The target is a DUF5678 domain-containing protein from Chloroflexota, possibly a single domain of it.

Target sequence: MSIQVVLDVPDEIYEQVEKLAVTTERDIADVLLETIARTFSPFPVDPNRSVMNQNVETYRELHAELVMTHLGQFVAICDGRLIDHDPDPVSLLQRVRTQYPEKVVLRRKVESVPEHQLQIRHPRIEAWK

Starting nanobody, numbered sequentially along the chain: QVQLQESGGGTVQPGGSLKLSCSAAPELTTPDYLLGWFRQAPGQEREFVAGINWGSGDTYYADSVKGRFTISRDNAMNAVYLQMNSVKAEDTAVYYCAALKITRYYTPGDREFYWGQGTQVTVSS

Predicted structure:
């Protein structure tokens, strides 16, 4: 069962939705429905992905500080903060898994620019590269 | 009051040299602070260039500038300098002086980070 609703969308909001639809090759209606469903769904989007997105934003917010203190090292970000770092990514992974086994932790190398491509380079992870 | 102020920007030929200066408030030139330079070109993310621990004098450089740029400090003048040698077209950017208080807690709410207003460096023939 579905109910139709008619909405007047402000031009500025519509333009942002249109950009996202074009960028991701989706219908405008699909973008709107996914956003609504994400907000109110009884089945939330993967919560680990949301936590990882927060960790990425924390890294970007801390980047200037991290680069002045930890350039070239690997850092672990969780719970809105830096929780550990190491020049050796294998050592970092092992400690993080031991000390924070139930947490979703961002680990990444500190480079002179923040990451601009959020694609995807999956983790090749991960310690086992 | 202005906490950090850059000067010395301008136009320089490729392969040339330019020296940037940053005048820092006295409270930022103490052993608790890292001072440094960042740069940003149009359409680019801000990039770390060089930093100096005010207390220890230890210096840090991005790979893109190692061997070409030198950061230094002058305690008496409360100043940090960036000597830019062998400049390239890709060094064209607004250069910002920055100061960061060293803290054990890396959370966005606890950091004290200060930025200058920036000085333009343009490398052109």
């Amino acid at each position: 069962m579905s109910i139709q609703v008619v909405l007047d969308v402000p031009d500025e909001i519509y333009e942002q939705v249109e950009k996202l639809a074009v960028t991701t090759e989706r219908d405008i209606a699909d973008v709107l429905l996914e956003t609504i469903a994400r907000t109110f769904s009884p089945f939330p989007v993967d919560p680990n992905r949301s936590v990882m997105n927060q960790n990425v934003e924390t890294y970007r917010e801390l980047h200037a500080e991290l680069v002045m203190t930890h350039l070239g090292q690997f850092v672990a970000i969780c719970d809105g903060r830096l929780i550990d770092h190491d020049p050796d990514p294998v050592s970092l992974l092992q400690r993080v898994r031991t000390q924070y086994p139930e947490k979703v932790v961002l680990r990444r190398k500190v480079e002179s620019v923040p990451e601009h491509q959020l694609q995807i380079r999956h983790p090749r992870i991960e310690a086992w590269k | 009051q202005v906490q950090l102020q850059e000067s010395g920007g301008g136009t320089v030929q490729p392969g040339g040299s330019l020296k940037l200066s940053c005048s820092a408030a006295p409270e930022l030139t103490t052993p608790d602070y890292l001072l440094g330079w960042f740069r940003q070109a149009p359409g680019q993310e801000r990039e770390f260039v060089a930093g100096i621990n005010w207390g220890s004098g230890d210096t840090y450089y991005a790979d893109s500038v190692k061997g070409r740029f030198t950061i230094s400090r002058d305690n008496a003048m409360n100043a940090v300098y960036l000597q830019m040698n062998s400049v390239k077209a890709e060094d064209t950017a607004v250069y910002y002086c920055a100061a960061l208080k060293i803290t054990r807690y890396y959370t966005p709410g606890d950091r004290e980070f200060y930025w200058g207003q920036g000085t333009q460096v343009t490398v052109s023939s």

All structures and binding effects described here are computed and, however plausible, have not been measured.

The first variant changes the binder's leucine 35 to phenylalanine, in CDR1, and is predicted to bind more tightly than the starting design. Both side chains only graze the target's Met68, while the binder's Arg111 loses a hydrogen bond to the backbone of target Glu61 and its contact with Leu62. These contacts do not explain the gain. Phe35 is carried forward.

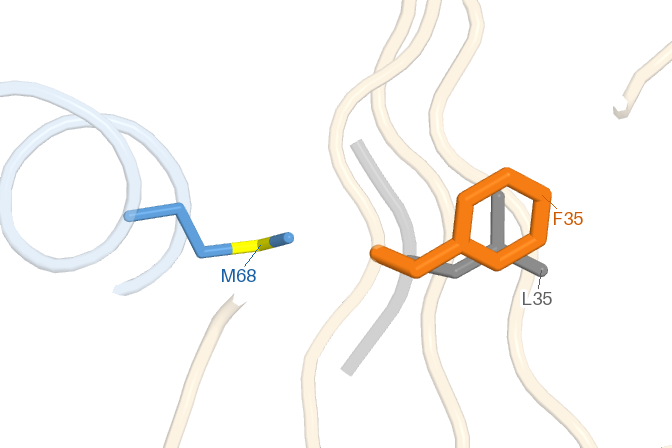
Leucine 35 to phenylalanine beside target Met68, with the old side chain in gray, the new one in orange and the target in blue. Throughout, dashed lines are the polar contacts of just the one model drawn; a bond that most other predictions lack is treated as absent in the text.

Mutating leucine 34 to methionine in CDR1 and phenylalanine 113 to tyrosine in CDR3 makes the modelled interaction much weaker than in the best design so far. Beforehand, both residues rest on target Met68, and Phe113 also covers Ala64 and Glu65. The variant cannot be placed reliably on the target. This helical patch may be sensitive to side-chain shape or an added hydroxyl, but neither mutation can be blamed alone.

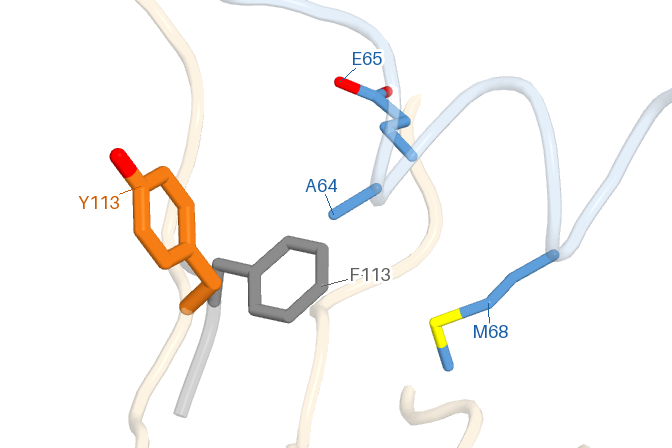
Phenylalanine 113 to tyrosine, with target Ala64, Glu65 and Met68.

A variant with proline 108 to threonine, in CDR3, underperforms in silico. The proline ring lies against target Leu62, whereas threonine only skims Leu62 and Gly80. Elsewhere, binder Glu45 loses its salt bridge to target Arg60, and binder Tyr106 no longer leans on target Glu65, so the cost may be spread across the interface.

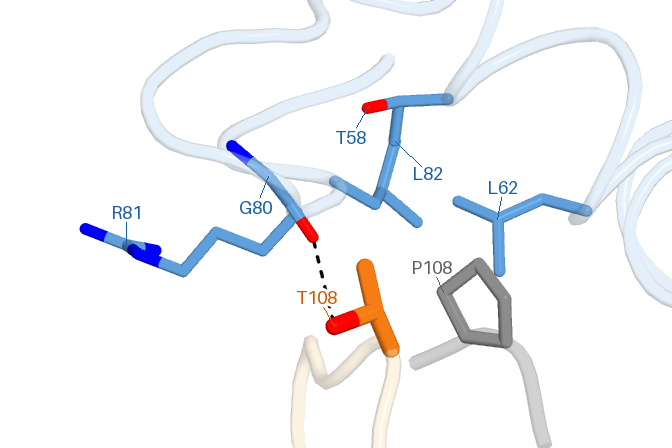
Proline 108 to threonine near target Leu62, Gly80 and Leu82, with the old binder laid onto the new pose.

Two CDR3 mutations, tyrosine 105 to glycine and arginine 111 to serine, give a design that is far superior by the score. Position 105 has no steady target contact before or after, and Ser111 gives up the arginine's salt bridge to target Glu65, keeping only a faint touch. However, the backbone of binder Gly109 now hydrogen bonds to Glu65, and Pro108 gains contact with target Leu66 and Leu82. Binder Tyr106 loses its packing on Glu65 and Leu66 and its hydrogen bond to target Thr69. The smaller residues may let the loop settle into a better fit, although their separate contributions are unknown. Both are kept.

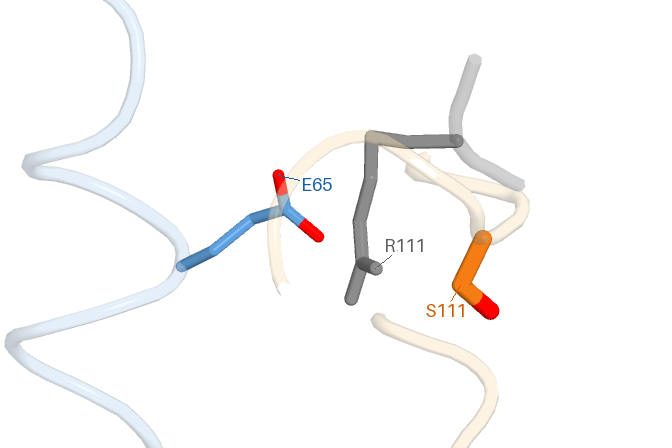
Arginine 111 to serine, with target Glu65.

Reverting phenylalanine 35 to leucine in this new background leaves predicted binding about the same. Either residue just brushes target Met68. The earlier advantage of phenylalanine therefore seems to depend on the rest of the sequence, and the best design so far retains Phe35.

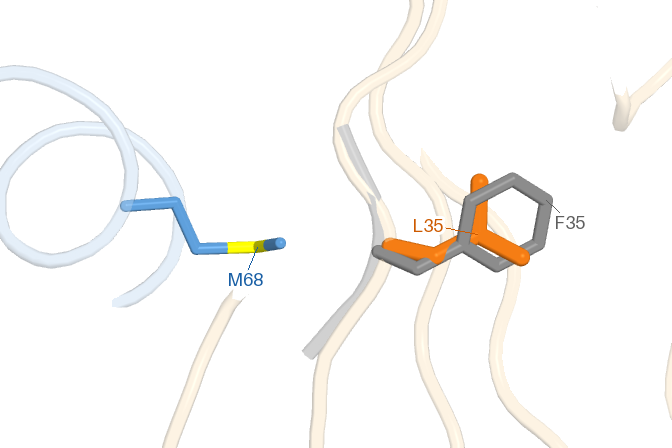
Phenylalanine 35 to leucine, with target Met68.

With tyrosine 106 to aspartate, in CDR3, the modelled interaction gets much weaker. In the best design so far, Tyr106 hydrogen bonds to target Glu65 and rests against Thr69, but aspartate makes no lasting contact. It is probably too short to stand in for the ring, and its negative charge is a poor match for the nearby glutamate.

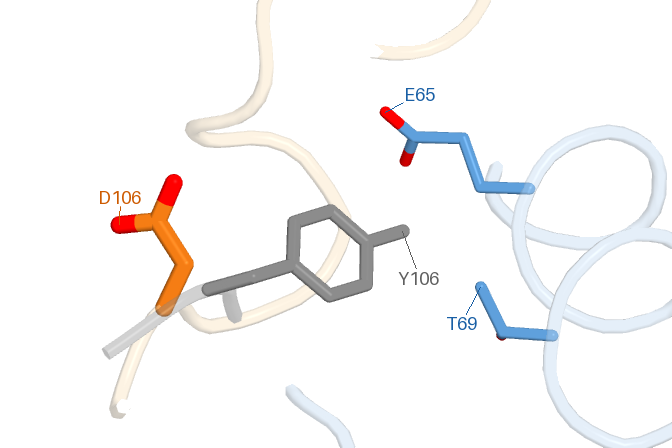
Tyrosine 106 to aspartate, with target Glu65 and Thr69.

Proline 108 to threonine, now in the presence of Gly105 and Ser111, comes out about level by the score and is not adopted. Proline's packing against target Leu62, Leu66 and Leu82 gives way to glancing contacts with Leu62 and Glu65, and binder Tyr106 comes off target Thr69. The contacts do not show why these losses are tolerated. The same mutation was harmful earlier, so a result in one background need not transfer to another.

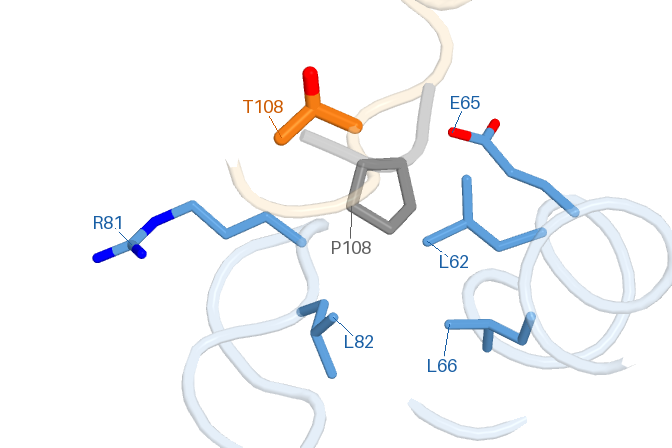
Proline 108 to threonine, with target Leu62, Glu65, Leu66 and Leu82.

The variant carrying proline 108 to alanine is predicted to bind more weakly. Alanine leaves the three target leucines, touching Glu61 instead and forming a backbone-to-backbone hydrogen bond with target Gly80. Binder Tyr106 recovers its earlier contacts with target Glu65, Leu66 and Thr69, while Gly109 loses its bond to Glu65. The new contacts apparently fail to make up for those surrendered.

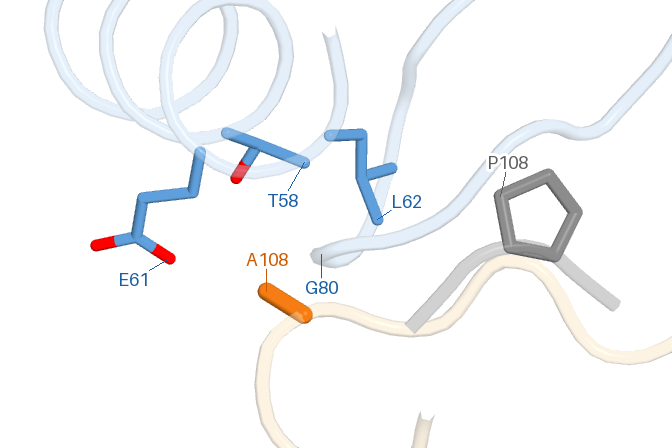
Proline 108 to alanine near target Glu61, Leu62 and Gly80, with the old binder laid onto the new pose.

Pairing phenylalanine 35 to serine with tyrosine 60 to valine, in CDR2, has no clear effect on the modelled interaction. Ser35 remains at the fringe of target Met68, and Val60 sits against target Leu71, which tyrosine hardly reached. In CDR3, Tyr106 regains its earlier contacts, but Pro108 leaves target Leu66 and Leu82 and the Gly109 hydrogen bond disappears. Gains and losses may cancel, and neither mutation is kept.

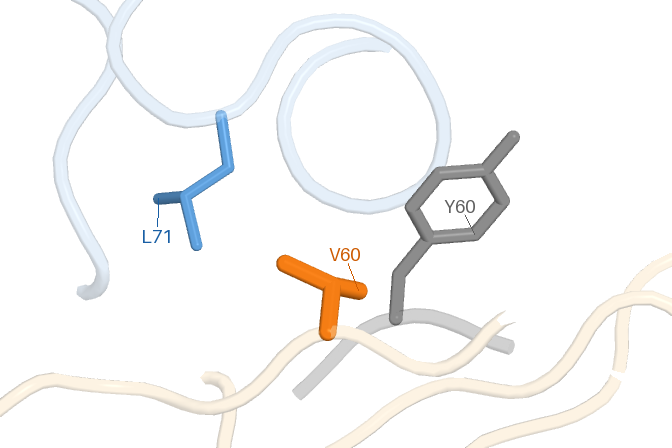
Tyrosine 60 to valine, with target Leu71.

Phenylalanine 35 to tryptophan together with serine 111 to valine is far inferior by the score. The larger ring still only grazes target Met68. Binder Val111 and Tyr106 both pack against target Glu65, while Pro108 loses target Leu66. Tryptophan could crowd its neighbours, or the branched, nonpolar valine could disturb the loop beside a charged group, but this variant cannot separate the two.

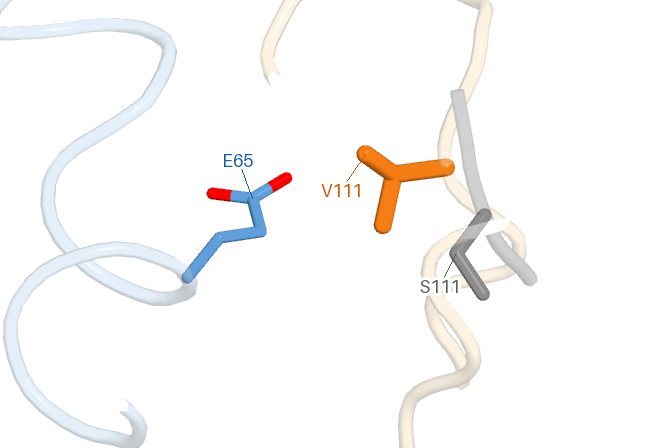
Serine 111 to valine, with target Glu65.

When leucine 34 to glutamine is combined with tyrosine 60 to aspartate, the nanobody is predicted to bind far more weakly. Leu34 had covered target Met68, and Tyr60 had lightly touched target Leu71. No dependable binding arrangement emerges for the variant. Placing polar or charged groups next to these nonpolar side chains is a plausible cause, though either mutation might dominate.

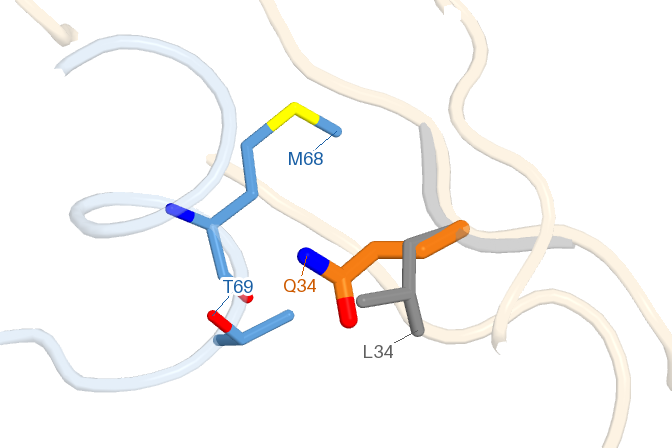
Leucine 34 to glutamine near target Met68 and Thr69, with the variant laid onto the earlier design's pose.

A variant with phenylalanine 35 to isoleucine and alanine 98 to proline, at the base of CDR3, underperforms badly in silico. Ile35 keeps a marginal contact with target Met68, whereas Pro98 loses the one alanine had. Binder Pro108 parts from target Leu66 and Leu82, and Gly109 from target Glu65, as Tyr106 recovers its earlier contacts. The same exchange accompanied the neutral Ser35 and Val60 pair, so it cannot by itself explain the drop. Backbone strain from proline is one possibility.

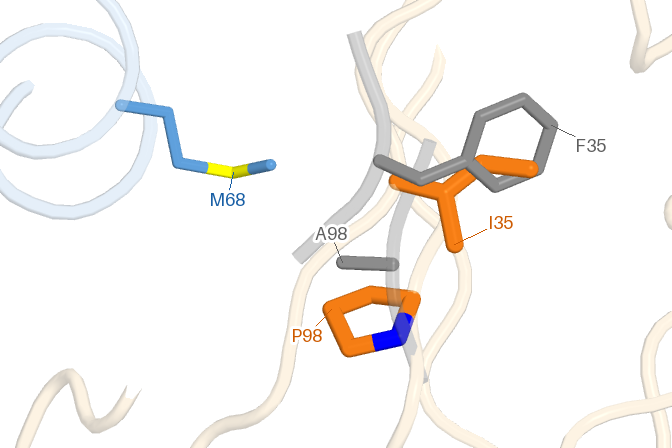
Phenylalanine 35 to isoleucine and alanine 98 to proline, with target Met68.

On its own, phenylalanine 35 to proline makes the modelled interaction much weaker. The slight contact with target Met68 persists, but CDR3 shifts: Pro108 loses target Leu66 and Leu82, and Gly109 its hydrogen bond. Tyr106 gains packing on target Glu65 and His70 and a backbone hydrogen bond with Leu82. Since leucine is tolerated at position 35, as is serine alongside Val60, the likely problem is proline's constrained backbone and missing amide hydrogen rather than the loss of an aromatic ring.

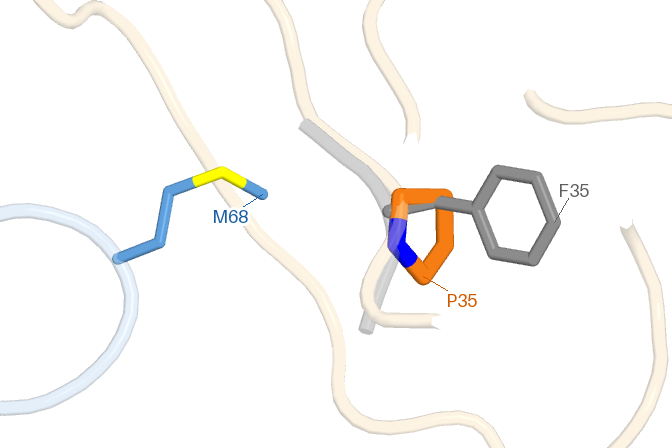
Phenylalanine 35 to proline, with target Met68.

Changing phenylalanine 35 to valine and leucine 100 to phenylalanine, in CDR3, yields a design far inferior by the score. Leu100 had fitted against target Glu65 and Met68, with Phe35 at the edge of Met68, and the variant has no trustworthy bound structure. A bulky ring may not fit at position 100, although an effect of Val35 cannot be excluded.

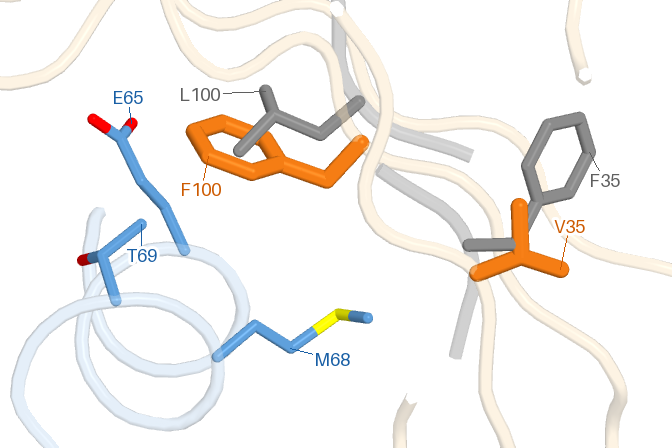
Leucine 100 to phenylalanine and phenylalanine 35 to valine, with target Glu65, Met68 and Thr69.

The combination of tyrosine 60 to arginine and phenylalanine 113 to leucine outperforms the best design so far in silico. The binder's new Arg60 lies against target Leu71, presumably using the nonpolar stem of its side chain. Leu113 only skims target Ala64, Glu65 and Met68, which phenylalanine had covered. Closer contact with Leu71 may help, but Val60 also made it in a variant with no net gain, and neither mutation is tested alone. Both are kept.

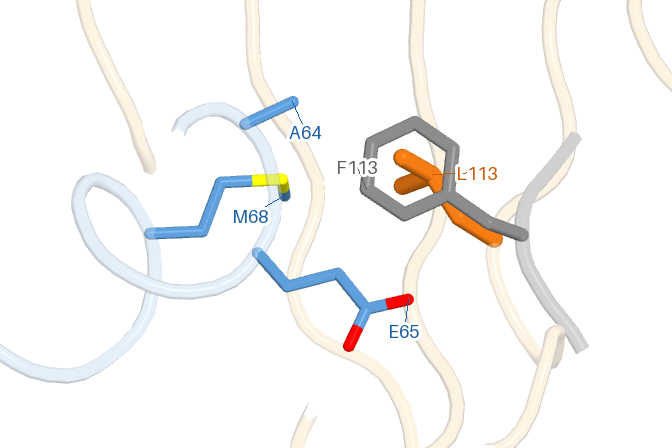
Phenylalanine 113 to leucine, with target Ala64, Glu65 and Met68.

This variant is the best overall and is predicted to bind far more tightly than the starting nanobody, with a confidently modelled interface. Its changed residues are Phe35, Arg60, Gly105, Ser111 and Leu113.

Final sequence: QVQLQESGGGTVQPGGSLKLSCSAAPELTTPDYLFGWFRQAPGQEREFVAGINWGSGDTRYADSVKGRFTISRDNAMNAVYLQMNSVKAEDTAVYYCAALKITRGYTPGDSELYWGQGTQVTVSS

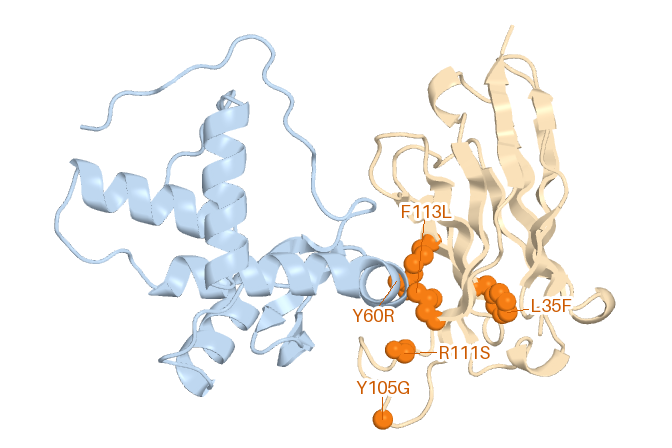
The whole final complex, with the target in pale blue, the binder in pale orange and side chains that differ from the start as orange spheres.

For this target, the predictions favor nonpolar cover over the helical surface around Ala64, Val67 and Met68, supplied by the binder's Leu34, Phe38, Phe48, Leu100 and Trp115. In the framework, which is never varied, Glu45 forms a salt bridge with the target's Arg60, and Glu47 and Phe48 meet the target loop around Ser112. In CDR3, the favored arrangement has Pro108 against target Leu62, Leu66 and Leu82, with Tyr106 and the Gly109 backbone hydrogen bonding to target Glu65. Small residues at binder positions 105 and 111 are favored as a pair, as is arginine at 60 with leucine at 113.

The predictions argue against aspartate at 106, alanine at 108 and proline at the more permissive position 35. They also suggest caution with replacing Leu34, Ala98 or Leu100, and with Trp35 alongside Val111, although that evidence comes only from paired mutations.